# Reshaping a minibinder against copper resistance protein C

Let's begin with the surface our binder covers on copper resistance protein C from Escherichia coli. It is mostly strands, with a short helical stretch and some loops, and it mixes hydrophobic side chains with lysines and arginines.

Here is the target: HPELKSSVPQADSAVAAPEKIQLNFSENLTVKFSGAKLTMTGMKGMSSHSPMPVAAKVAPGADPKSMVIIPREPLPAGTYRVDWRAVSSDTHPITGNYTFTVK

And here is the starting minibinder, 76 residues long: MKLKKIEILITPYGDVLVNFNGLSLEVSMDEDGNLTAEVWEYPDPDEEPTEEDYKLIFKEVRKAIKEGKSKVVVIN

Predicted complex (target, then binder):
């Protein structure tokens, strides 16, 4: 079953605002039934807030083992959580999550 | 006129996966037989399924479960 092998931005990293988030898996994906959610969990200058959904499209990556999250708007500085679901033709859906920070 | 396409995949493990007009979602049945859906992306507001869309999606999912097979439905 699919495993997340790497991502850009990397898990637990702090980076300049990316134009897209790439997820690389161990197996070919059926992206039509896969997905990912991007949530802003913290914002600079705010000590707490409710998690905020970030509008984004999920699309196949250039590699059949990858998919990309394309935010609708540039990402402001803050902390972000990616919740992903990967489906390959031969396995049931597998989910996972990670975080990264935009400086 | 906007076409509505409901693609339903029932996995060998009993998962019910749906793509509705490009949106990926999973449908679950609770202990009382009620259907719920989790959308696996955050779409633009004008792309969110309406209450009527969910009624249609759940109707087709119930048919697919009863028939025990995946299906594609296109509604004009």
């Amino acid at each position: 079953h699919p495993e997340l092998k790497s991502s850009v931005p990397q898990a637990d990293s702090a980076v300049a605002a990316p134009e897209k988030i790439q997820l690389n898996f161990s197996e070919n994906l059926t992206v039509k039934f896969s997905g990912a959610k991007l949530t802003m969990t913290g914002m600079k200058g705010m000590s707490s807030h409710s998690p905020m959904p970030v509008a984004a499209k999920v699309a196949p990556g250039a590699d059949p083992k990858s998919m990309v999250i394309i935010p609708r708007e540039p990402l402001p500085a803050g902390t972000y959580r990616v919740d992903w679901r990967a489906v390959s033709s031969d396995t049931h859906p597998i989910t996972g999550n990670y975080t990264f920070t935009v400086k | 006129m906007k076409l509505k396409k409901i693609e339903i995949l029932i996995t060998p493990y009993g998962d019910v996966l749906v793509n509705f007009n490009g949106l990926s979602l999973e449908v679950s049945m609770d202990e009382d037989g009620n259907l719920t859906a989790e959308v696996w992306e955050y779409p633009d507001p004008d792309e969110e399924p309406t209450e009527e869309d969910y009624k249609l999606i759940f109707k087709e999912v119930r048919k697919a479960i009863k028939e025990g097979k995946s299906k594609v439905v296109v509604i004009n």

Every structure and effect we discuss is computed, and none is confirmed by experiment. Each step makes replacements in the working design, our best so far. Residues are the binder's unless I assign them to the target.

## L17F

We start on the second strand, where L17 rests against target F33, V87 and P93. The modeled complex suggests that L17F slightly tightens binding, so it enters the working design. The ring retains those partners and also reaches target R85, probably filling this patch more fully.

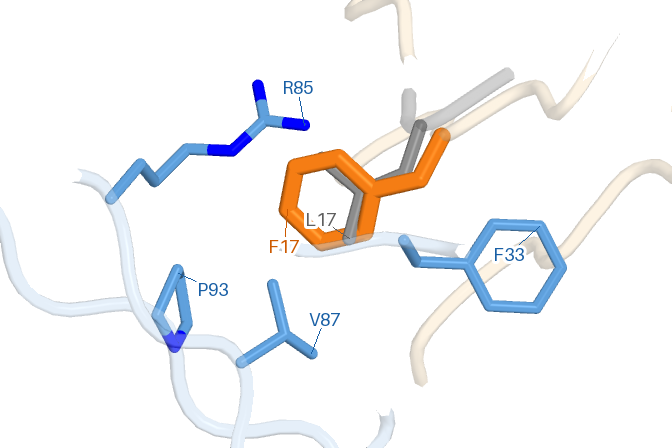
L17F beside target F33, R85, V87 and P93, with the old side chain gray, the new one orange and target residues blue. Throughout, dashed lines are the polar contacts of just the one model drawn; the description keeps to bonds found in a majority of the models.

## D15I, S24T and V39Q

On the third strand, S24 hydrogen-bonds to target R85 and the backbone of target F33 and S34. On the flanking strands, D15 grazes target P93, and V39 grazes target K37. Together, D15I, S24T and V39Q are likely detrimental to binding, and we leave them behind. T24 bonds to the backbone of target K32 and S34 but loses the arginine, I15 makes no lasting contact, and Q39 stays marginal. We cannot single out a culprit.

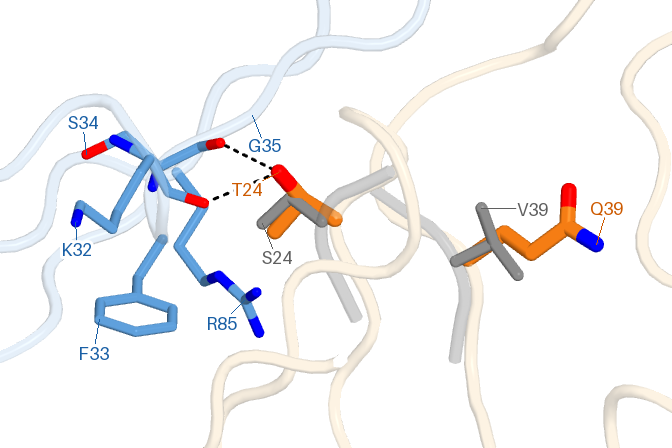
S24T and V39Q with target K32, F33, S34, G35 and R85.

## I8Y, D15L and W40N

The loop residue W40 lies against target G35, K37, D83, W84, R85 and T95, while I8 and D15 only brush target F33 and P93, respectively. Consider I8Y, D15L and W40N together. Relative to the working design, predicted affinity falls sharply. N40 keeps a backbone hydrogen bond to target A36 but none of the packing, and Y8 and L15 offer little or no contact. Losing the indole is a plausible cause, though the three changes are entangled.

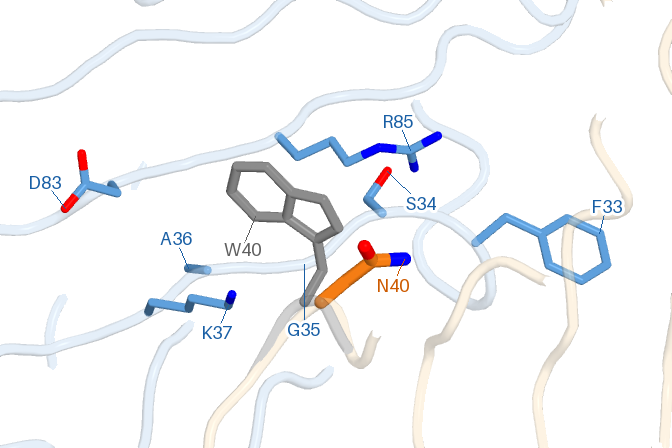
W40N with target G35, A36, K37, D83 and R85.

## W40F

Now that broadly packed tryptophan alone becomes phenylalanine. W40F is a slight predicted loss for binding, so tryptophan stays. The smaller ring holds target G35, W84 and R85 but lets go of K37, D83 and T95, apparently doing much of the indole's job.

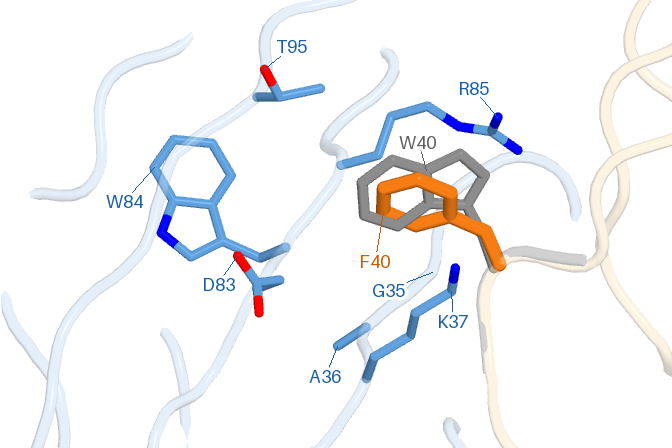
W40F among target G35, K37, D83, W84, R85 and T95.

## D44P

Further along the loop, D44 leans on target R72 and forms a salt bridge with it. D44P has a roughly neutral influence on modeled binding and is not adopted. Proline still touches the arginine, and binder D46 picks up the salt bridge, which may compensate.

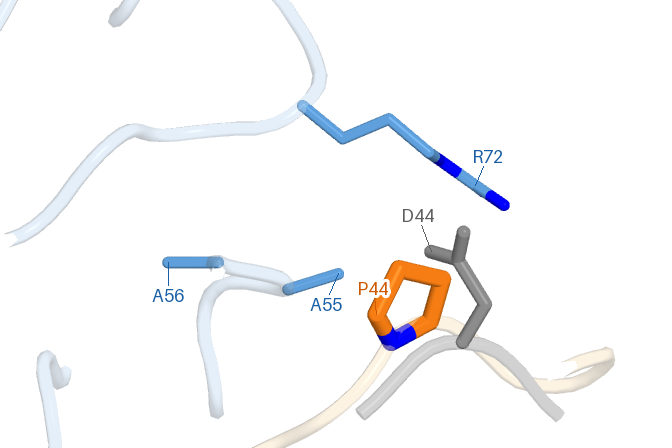
D44P near target A55, A56 and R72.

## D15V

We return to D15 and its glancing contact with target P93. What D15V does, basically, is reduce predicted binding, so we keep aspartate. Valine finds no steady partner, and W40 loses contact with target D83. Perhaps this peripheral position suits a polar group, but the contacts offer no clear explanation.

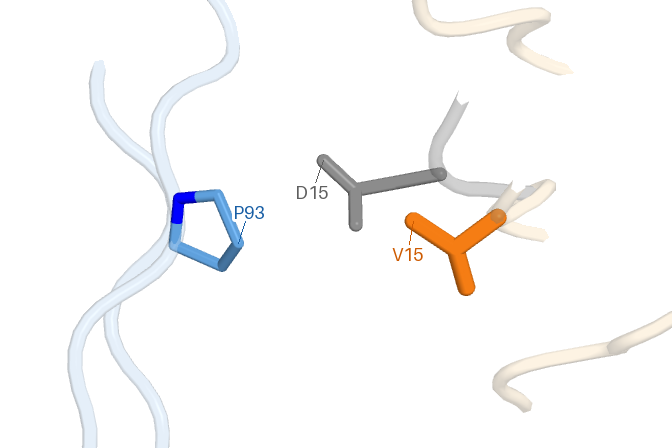
D15V beside target P93.

## Y13K

In the loop between the first two strands, Y13 sits against target H92 and hydrogen-bonds to it. The modeled complex suggests that Y13K leaves binding about where it is, and the working design stands. Lysine makes no lasting contact, so the tyrosine's interactions seem dispensable.

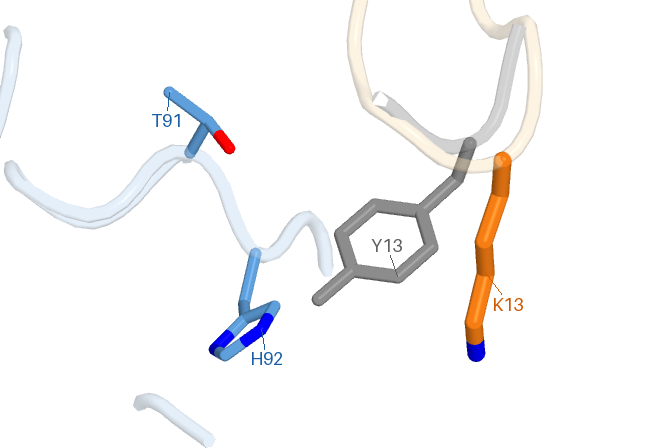
Y13K with target T91 and H92.

## S24A

Here we take S24 by itself, with its hydrogen bonds to target F33, S34 and R85. S24A is likely a little detrimental to binding, and serine remains. Alanine has no hydroxyl and merely skims target K32, F33 and S34, suggesting that those bonds contribute modestly.

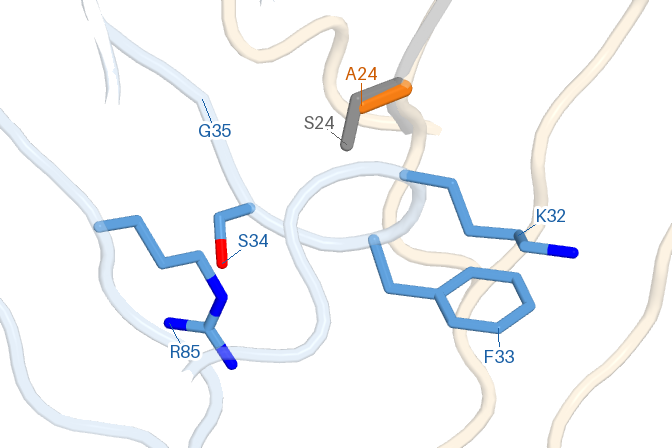
S24A with target K32, F33, S34 and R85.

## E41G

Next to the tryptophan, E41 hydrogen-bonds to the backbone of target V58. Consider E41G. Predicted affinity is raised, and we carry the replacement forward. Glycine itself hardly meets target V58, but its neighbor Y42 gains a backbone-to-backbone hydrogen bond there. Glycine allows unusual backbone angles, which may help the loop settle against the target.

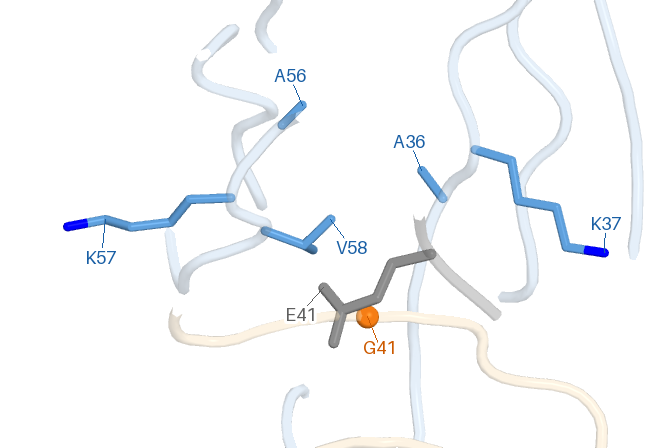
E41G near target K37, A56, K57 and V58.

## W40D

With glycine beside it, W40 still covers target G35, K37, D83, W84 and R85. W40D is a loss for computed binding, and we set it aside. Aspartate gains a salt bridge to target R85, but binder E26 loses its own, and much of the packing disappears. Charge pairing seems a poor substitute for a broad ring here.

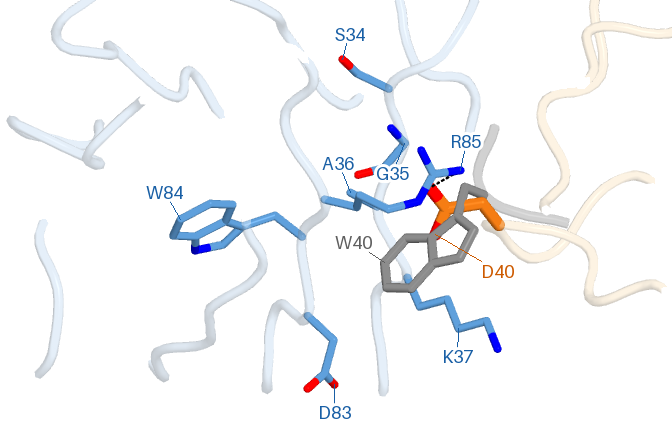
W40D among target G35, K37, D83, W84 and R85.

## E38Y

On the fourth strand, E38 forms a salt bridge with target K37. E38Y has little influence on predicted binding, so glutamate stays. Tyrosine lies against the same lysine and hydrogen-bonds to it, plausibly an even trade.

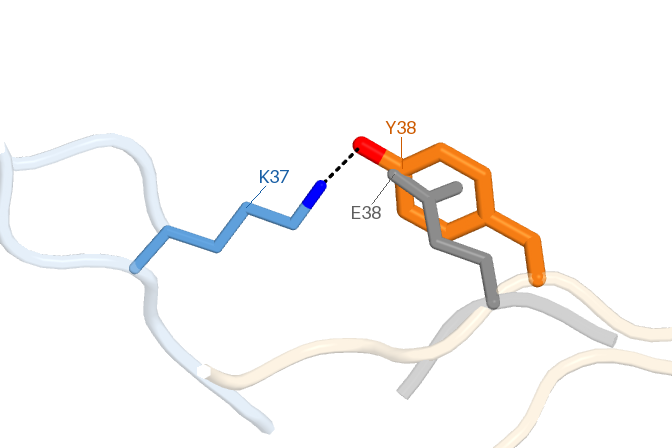
E38Y beside target K37.

## F17L

F17 spans target F33, R85, V87 and P93, and this step restores the original leucine. What F17L does is reduce modeled binding, so we retain phenylalanine. Leucine now reaches only target F33, supporting the idea that the ring's wider coverage matters.

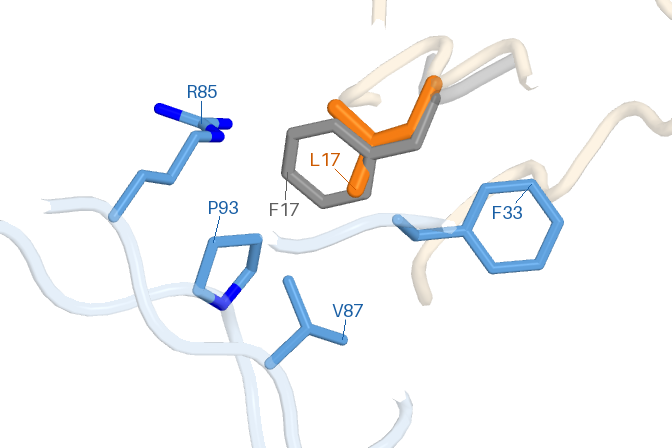
F17L with target F33, R85, V87 and P93.

## M1G, E7D and M29I

On the first strand, E7 touches target K32 and F33 and pairs with the lysine's charge. Neither the terminal M1 nor M29, on the third strand, steadily meets the target. The modeled complex suggests that M1G, E7D and M29I together tighten binding, and all three join the working design. D7 keeps the same partners, G1 and I29 remain off the interface, and S24 regains its bond to target R85. A subtle repositioning is possible, but no single replacement earns the credit.

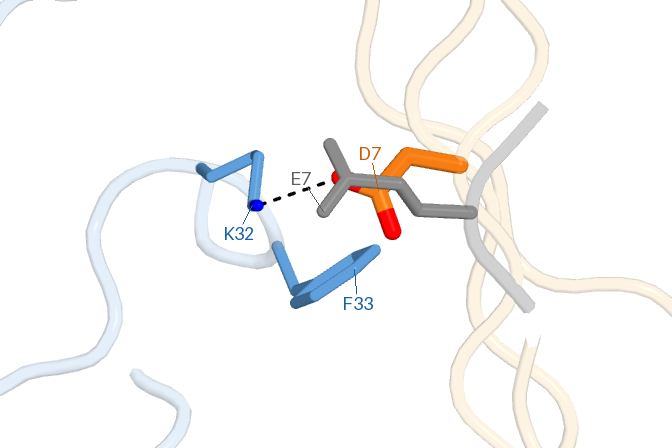
E7D beside target K32 and F33.

## E26Y

On the third strand, E26 forms a salt bridge with target R85. E26Y is predicted to disfavor binding and is dropped. Tyrosine rests on the arginine without balancing its charge, and S24 loses its bond there, so the acid probably matters.

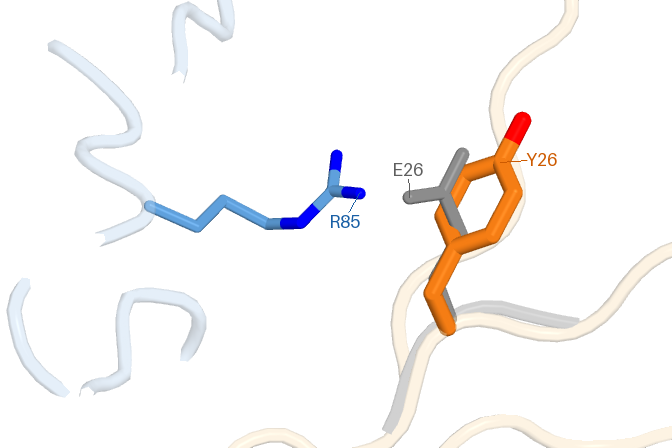
E26Y beside target R85.

## What this target wants

The best design carries M1G, E7D, L17F, M29I and E41G. Its interface is modeled with confidence, and it is predicted to bind far better than the start.

Here is its sequence: GKLKKIDILITPYGDVFVNFNGLSLEVSIDEDGNLTAEVWGYPDPDEEPTEEDYKLIFKEVRKAIKEGKSKVVVIN

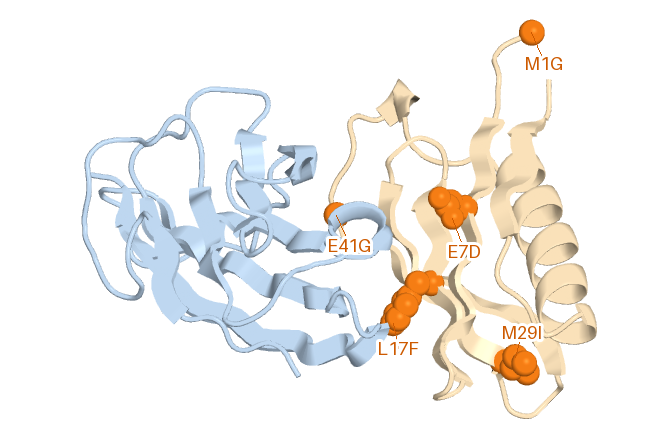
The final complex, with the target pale blue, the binder pale orange and side chains that differ from the start as orange spheres.

The predictions favor two aromatic anchors: phenylalanine at 17, over target F33, V87 and P93, and tryptophan at 40, across the strands bearing target K37 and R85. Around them, they prefer glycine at 41, an acid at 26 facing target R85 and, more mildly, serine at 24. Aspartate at 7 is supported only as part of its trio.

Positions 13, 38 and 44 each tolerate the one alternative tried. What the predictions advise against is shrinking either anchor, trading the acid at 26 for tyrosine, or putting a branched hydrophobic side chain at 15.